# Side-chain swaps in a minibinder against mitochondrial ribosomal protein L53

This site asks one small protein to handle three kinds of chemistry: a strand with backbone groups available for hydrogen bonding, nonpolar side chains that need cover from water, and charged and polar groups nearby. The target is the 39S ribosomal protein L53, mitochondrial-like, from Veneridae. All structures and outcomes here are computed, and none has been checked by experiment.

Target sequence: MPALRPKYFSDGVKVGMLLKKLHIRPVAKIQYTFDPFTENVASIRSVINCLNTKSVLSSSVALSKINVQSDRCEPKIDVEFSDGHKLIFKTEHLKASEILEKLLFYCNQKDTTQPEADVALTKMSGKPKGKKKK

Starting binder, 76 residues: GLRERFRRLARYRRNNPKAPDIFIDAIRIVARLRRQGFPAELNVRLSPKIAEELREELGFESDEELQEFFQELANQ

The predicted pose of the binder on its target:
């Protein structure tokens, strides 16, 4: 039987698959810092474009700060979660998909520490009343 | 006016193949987010050499005018 998933996807395909799941609900502030005159900003540019959309931000309270500098600074993303946890991505040697995947992991972890009643066990019983609203 | 200055910035970008797309994108993204009601901030800090090049290209005499221009664009 062949492998259940392909061995390689391009970074663009990986990002595309992540877009369907992206959220930053537990994020209070996200700050992007980069020098646009350097060669090492492709990943941070892609992440900025993926996260700063109406679909992602509509469920979010996050403040987006974009710091444009020309001091040849290393590109980075500083994420501050509502619980006070802070996460820093030094994006120069990271692919956009790696950044988004890790960020989504932490967002899901913090988003799902709530009720287990929202787990599939309760949904196996049929028509949850709260799910009928649009 | 602001529209004329923005057209000069767009021309500068077209005529300079190393002009950074991400800088213009950052300004446009912040402006769009603010129009859509999302909290967003833009901070621009340029070295004296690059600030001078942009002032001359855009027709400004001071760094204050240049900074006001970027913030006005981000408020459109």
């Amino acid at each position: 039987m062949p492998a259940l998933r392909p061995k390689y996807f391009s970074d663009g395909v990986k990002v595309g698959m992540l877009l369907k799941k992206l959220h930053i609900r537990p994020v209070a502030k996200i700050q992007y810092t980069f020098d646009p005159f350097t060669e090492n900003v492709a990943s941070i540019r892609s992440v900025i474009n993926c996260l700063n959309t109406k679909s992602v931000l509509s469920s979010s309270v996050a403040l987006s700060k974009i710091n444009v500098q020309s001091d040849r600074c290393e590109p980075k993303i500083d994420v501050e979660f509502s619980d006070g946890h802070k996460l820093i991505f030094k994006t120069e040697h990271l692919k956009a998909s790696e950044i988004l995947e890790k960020l989504l992991f932490y967002c899901n972890q913090k988003d799902t520490t709530q009720p287990e009643a929202d787990v599939a066990l309760t949904k196996m019983s049929g028509k949850p009343k709260g799910k009928k609203k649009k | 006016g602001l529209r004329e200055r923005f057209r000069r910035l767009a021309r500068y970008r077209r005529n300079n193949p190393k002009a950074p797309d991400i800088f213009i994108d950052a300004i446009r993204i912040v402006a769009r987010l603010r129009r859509q009601g999302f909290p967003a901030e833009l901070n621009v800090r340029l070295s004296p050499k690059i600030a001078e090049e942009l002032r001359e290209e855009l027709g400004f005499e001071s760094d204050e005018e240049l900074q006001e221009f970027f913030q006005e664009l981000a408020n459109q």

In the starting model, binder helix 2 lies across the target, and binder strand 1 pairs with the target backbone from S64 to S70. Each step applies two swaps to the incumbent, the best design so far, so their separate effects can only be inferred.

## 1. F23->M and R45->K

With F23->M and R45->K, predicted affinity is about level, and the starting design remains the incumbent. In helix 2, methionine covers target P36 and V68 as phenylalanine does. Binder position 45 bonds to target V68 and S70 through its backbone, which probably explains why lysine serves equally well.

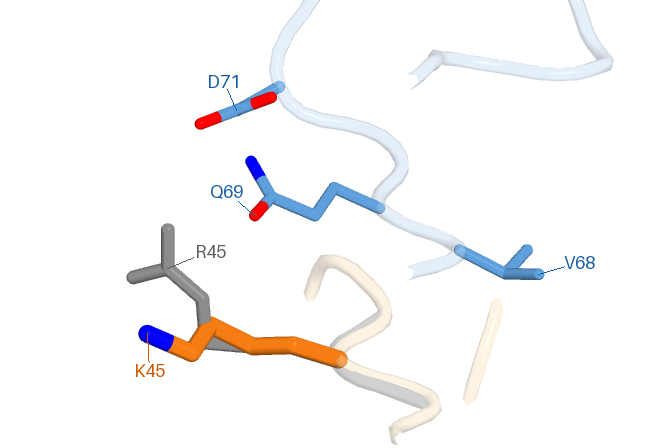
Binder swap R45->K beside target V68, Q69 and D71, with the old side chain gray, the new one orange and target residues blue. In every panel, a dashed line is a polar contact in that particular model; some don't hold up in repeat predictions, and the text doesn't count them.

## 2. L33->R and N43->F

After L33->R and N43->F, the binder is expected to lose affinity, and neither swap is kept. In helix 2, R33 retains leucine's contact with target L57 but loses N52, while binder F38 leaves target K54 and S58. On the strand, F43 preserves the backbone pairing and reaches target K65. The lost packing plausibly outweighs this addition.

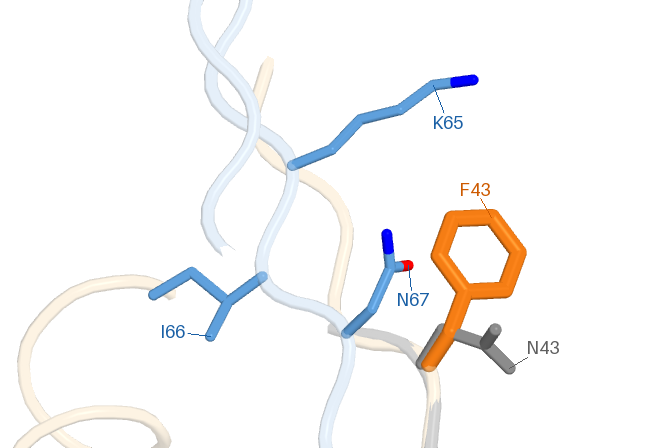
Binder swap N43->F beside target K65, I66 and N67.

## 3. E41->R and R45->N

For the E41->R and R45->N variant, modelled binding strengthens, and it becomes the incumbent. Both swaps lie in strand 1. R41 keeps the backbone bonds to target S64 and I66 but gives up glutamate's salt bridge to K65, and N45 still pairs with target V68. Elsewhere, binder D25 gains a hydrogen bond to target N49, and binder L42 meets target I66. The benefit may be indirect, since contacts at the swapped positions do not explain it.

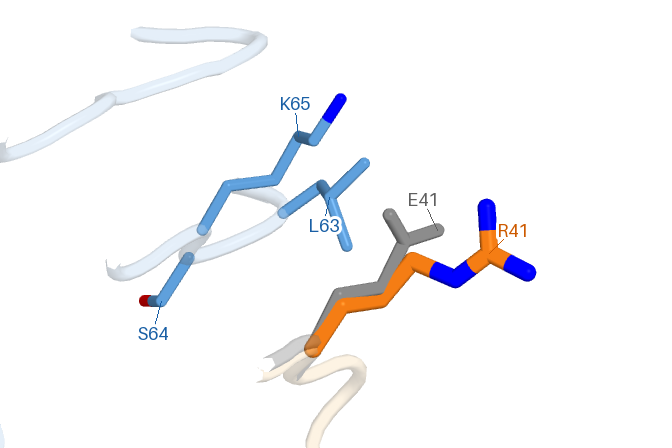
Binder swap E41->R beside target L63, S64 and K65.

## 4. R13->M and S47->T

Relative to the incumbent, R13->M and S47->T make a better predicted binder, and both are carried forward. In helix 1, R13 has no lasting target contact, whereas methionine rests against the nonpolar rings of target P36 and F37. Loop residue T47 keeps serine's hydrogen bonds to target S70 and, being one methyl group larger, also touches D71. Either addition could account for the gain, which comes despite loss of the bond from binder D25 to target N49.

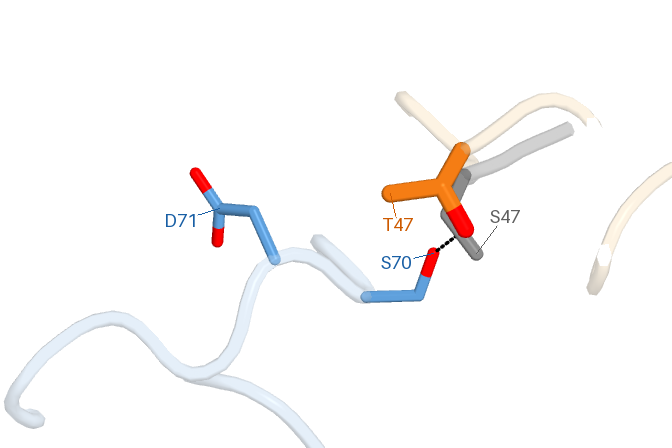
Binder swap S47->T beside target S70 and D71.

## 5. F23->I and Q36->E

Computationally, the binder carrying F23->I and Q36->E binds less well than the incumbent and is set aside. The contacts of these helix 2 positions offer no explanation: I23 still meets target P36 and V68, and position 36 only grazes target K54 in either form. Branched isoleucine may fit less comfortably than phenylalanine or flexible methionine, although the added charge could also matter.

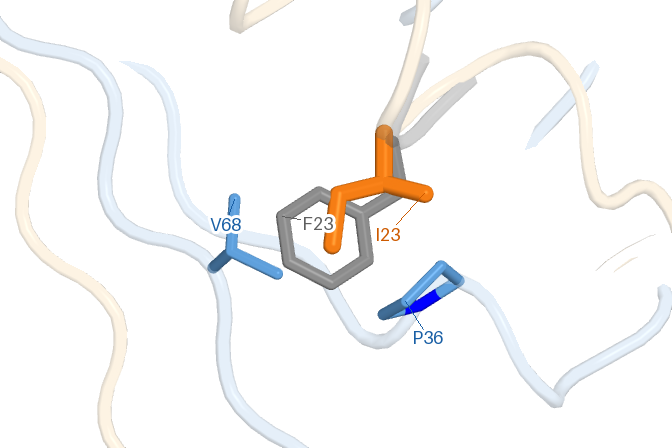
Binder swap F23->I beside target P36 and V68.

## 6. I22->L and E56->Q

With I22->L and E56->Q, predicted affinity is essentially flat, so the incumbent stays. In helix 2, leucine retains target F34, V41 and R45 but loses P36, and binder L42 slips off target I66. Position 56, in helix 3, has no stable target contact before or after. A similarly sized hydrocarbon appears adequate at position 22.

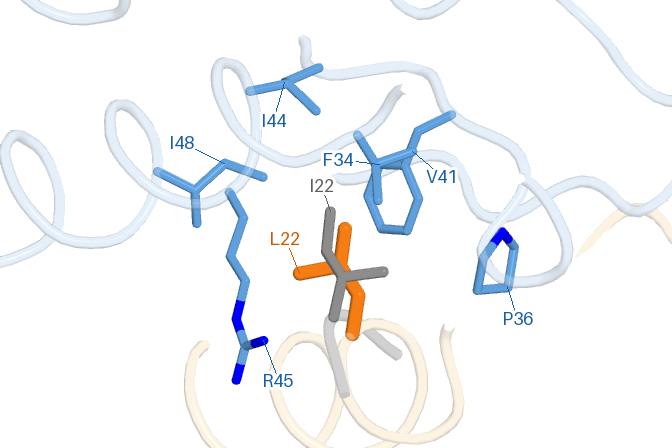
Binder swap I22->L beside target F34, P36, V41 and R45.

## 7. D21->Q and A40->Q

After D21->Q and A40->Q, a large loss of affinity is predicted, and the pair is dropped. Loop residue Q21 lies against target R45, which aspartate only brushes. On the strand, Q40 replaces a scarcely engaged alanine, hydrogen bonding to target N52 and S64 and pressing on I66. However, binder V30 loses target I66, and binder P39 loses both target L63 and its backbone bond to S64. The longer side chain may wedge the end of the strand pairing open.

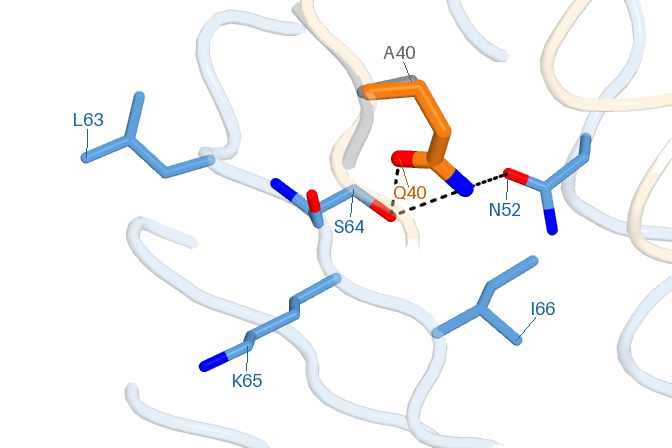
Binder swap A40->Q beside target N52, L63, S64 and I66.

## 8. I22->Q and P39->K

For the I22->Q and P39->K variant, computed binding weakens, and the incumbent stands. Q22 keeps target F34, P36 and R45 but loses V41, and binder L42 leaves target I66. Loop residue K39 preserves proline's contacts with target L63 and S64. A polar amide against a nonpolar patch is a likely cost, though losing proline's rigidity may contribute.

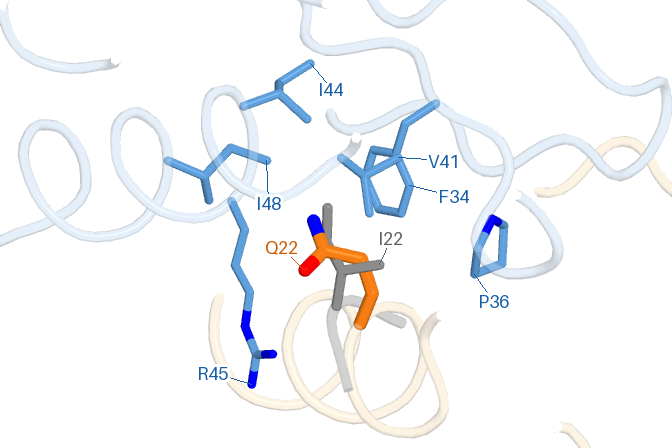
Binder swap I22->Q beside target F34, P36, V41 and R45.

## 9. I29->W and F38->V

Relative to the incumbent, I29->W and F38->V make a poorer predicted binder, which is discarded. In helix 2, I29 touches target N49 and N52; tryptophan adds R45, I48 and I66, plus a hydrogen bond to N49. In the following loop, F38 covers target K54, L57 and S58, whereas valine merely skims A62. Valine may be too short to reach that target helix, or tryptophan may crowd its surroundings despite the added contacts.

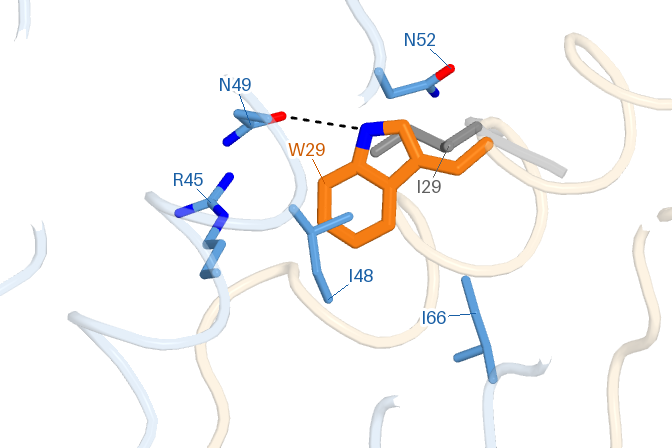
Binder swap I29->W beside target R45, I48, N49, N52 and I66.

## 10. A26->Y and V44->W

Computationally, the binder carrying A26->Y and V44->W fares far worse and is rejected. In the incumbent, A26 of helix 2 sits against target I66, and V44 of the strand lightly touches target V68. The variant cannot be placed reliably on the target, so its contacts are unknown. Two large aromatic groups probably exceed the available space.

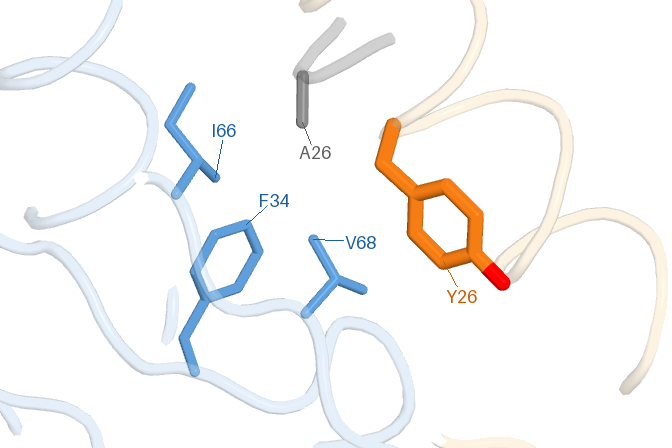
Binder swap A26->Y beside target F34, I66 and V68.

## 11. I22->E and R41->K

After I22->E and R41->K, affinity is expected to fall, and the incumbent is retained. E22 forms a salt bridge with target R45 but abandons F34 and P36. Binder M13 also loses target P36, and binder A26 and L42 lose target I66, although binder I29 gains it. K41 maintains the strand pairing. The new ion pair seems a poor exchange for nonpolar packing.

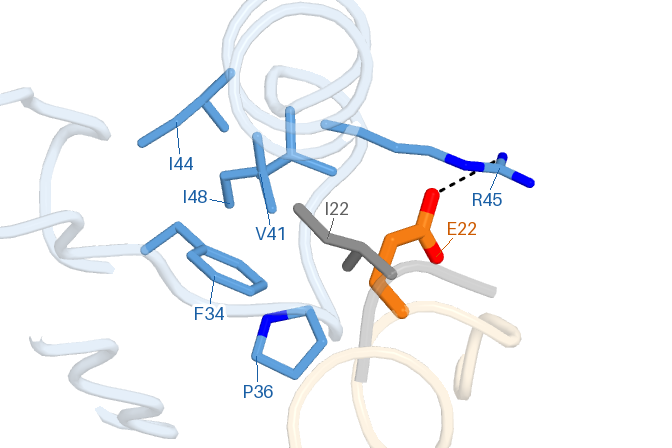
Binder swap I22->E beside target F34, P36, V41 and R45.

## 12. L42->V and I50->F

For the L42->V and I50->F variant, modelled binding strength declines, and neither swap is adopted. On the strand, V42 still touches target I66, while F50 in helix 3 keeps target F37 but loses S70. Binder P20 gains target P36 and F37, but binder Y12, M13 and I22 lose target F37, P36 and V41, respectively. The bulkier ring may disturb the packing around this target loop.

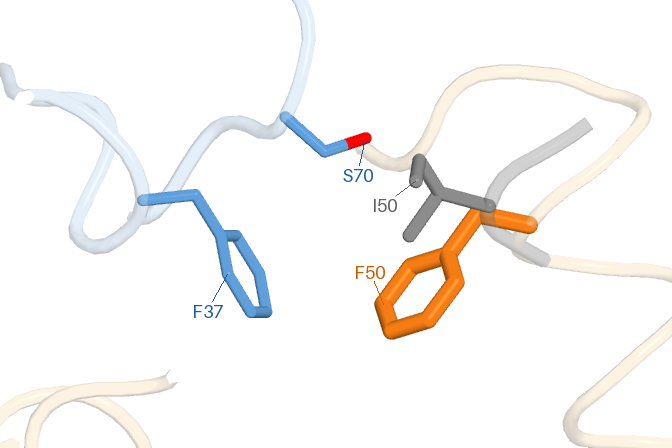
Binder swap I50->F beside target F37 and S70.

## 13. L46->S and T47->H

Relative to the incumbent, L46->S and T47->H make a much poorer predicted binder, and both are dropped. In this binder loop, L46 hardly reaches target S70, while T47 hydrogen bonds to it and touches D71. No trustworthy bound arrangement emerges for the variant. Histidine may fail to replace the small hydroxyl side chain, or serine may remove support that leucine gives the binder's fold.

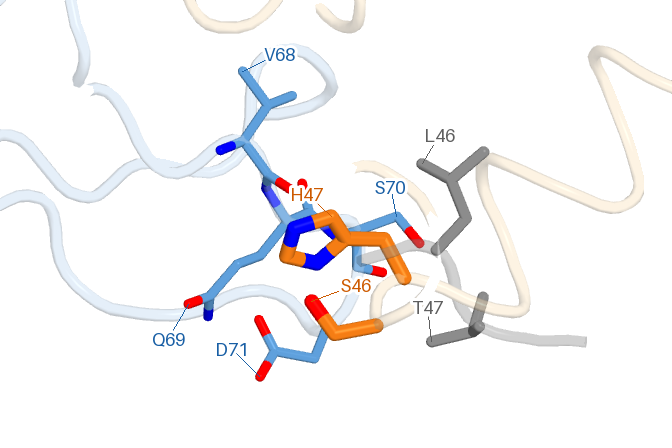
Binder swaps T47->H and L46->S, laid onto the incumbent's pose, beside target V68, Q69, S70 and D71.

## 14. D21->E and I22->Q

Computationally, the binder carrying D21->E and I22->Q binds far less favorably, leaving the incumbent in place. E21 lacks even aspartate's faint contact with target R45, and Q22 loses target F34. Binder Y12, M13 and A26 also part from target F37, P36 and I66, respectively. As in steps 8 and 11, a polar residue at position 22 accompanies a loss, suggesting that this patch prefers hydrocarbon.

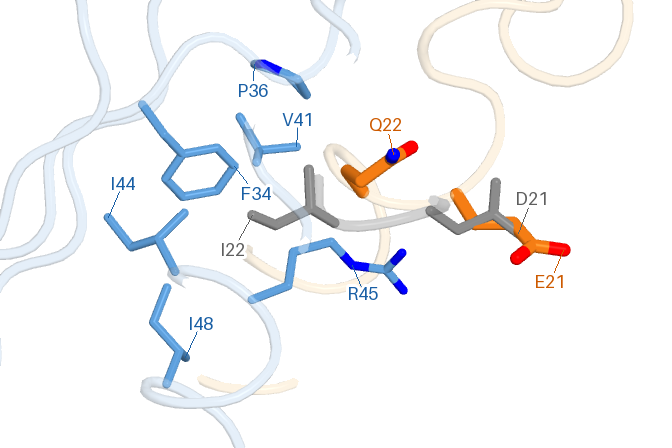
Binder swaps I22->Q and D21->E beside target F34, P36, V41 and R45.

## 15. F38->K and R41->K

With F38->K and R41->K, predicted affinity holds roughly steady, and the incumbent is unchanged. K38 gives up target K54 and S58 but stays against L57 and hydrogen bonds to the backbone of L57 and S60. Binder L33 loses target N52, while K41 keeps arginine's strand pairing and contact with target K65. Unlike valine in step 9, lysine at position 38 seems long enough to offset the missing ring.

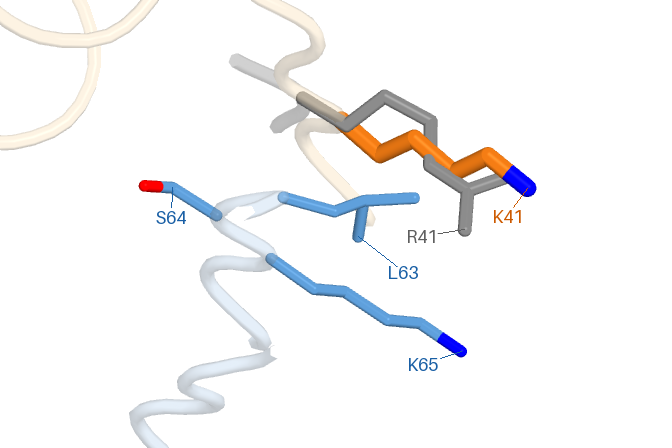
Binder swap R41->K beside target L63, S64 and K65.

## 16. L42->T and I50->V

After L42->T and I50->V, predicted affinity drops sharply, and the pair is not kept. V50 preserves isoleucine's contacts with target F37 and S70. T42 exchanges packing against target I66 for a hydrogen bond to its backbone, and binder N43 stops packing against target N67. These changes point to the polar swap on the strand, although its effect is not isolated.

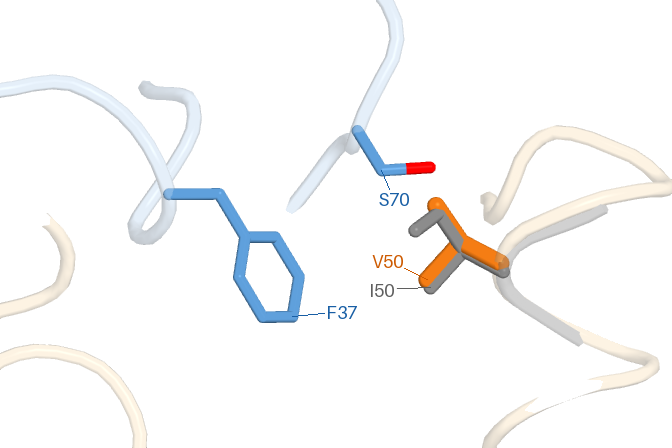
Binder swap I50->V beside target F37 and S70.

## The resulting design and what the predictions favor

The best design is that of step 4. It carries R13->M, E41->R, R45->N and S47->T, has a confidently modelled interface and is predicted to bind far better than the start.

Final sequence: GLRERFRRLARYMRNNPKAPDIFIDAIRIVARLRRQGFPARLNVNLTPKIAEELREELGFESDEELQEFFQELANQ

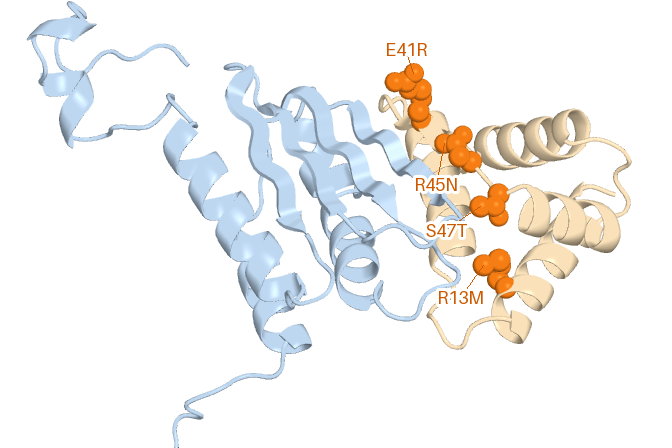
The whole final complex, with the target pale blue, the binder pale orange and side chains that differ from the start as orange spheres.

The predictions favor nonpolar cover for target F34, P36, F37 and V41, supplied by binder Y12, M13, I22, F23 and I50. Leucine appears acceptable at position 22 and methionine at 23. Along helix 2, D25 pairs with target R45, small A26 and V30 meet target I66, and I29 and L33 lie against target N52. Binder position 38 seems to need the reach of phenylalanine or lysine to engage target L57.

They also favor intact backbone pairing through binder positions 39, 41, 43 and 45, with nonpolar L42 against target I66 and a small hydroxyl side chain at 47 for target S70. Arginine or lysine serves at binder position 41, so a salt bridge to target K65 appears dispensable.

As far as paired swaps can show, the predictions disfavor polar residues at binder positions 22 and 42 and added bulk at 26, 40, 44, 47 and 50. A new hydrogen bond or salt bridge seldom repays the packing or strand pairing it displaces.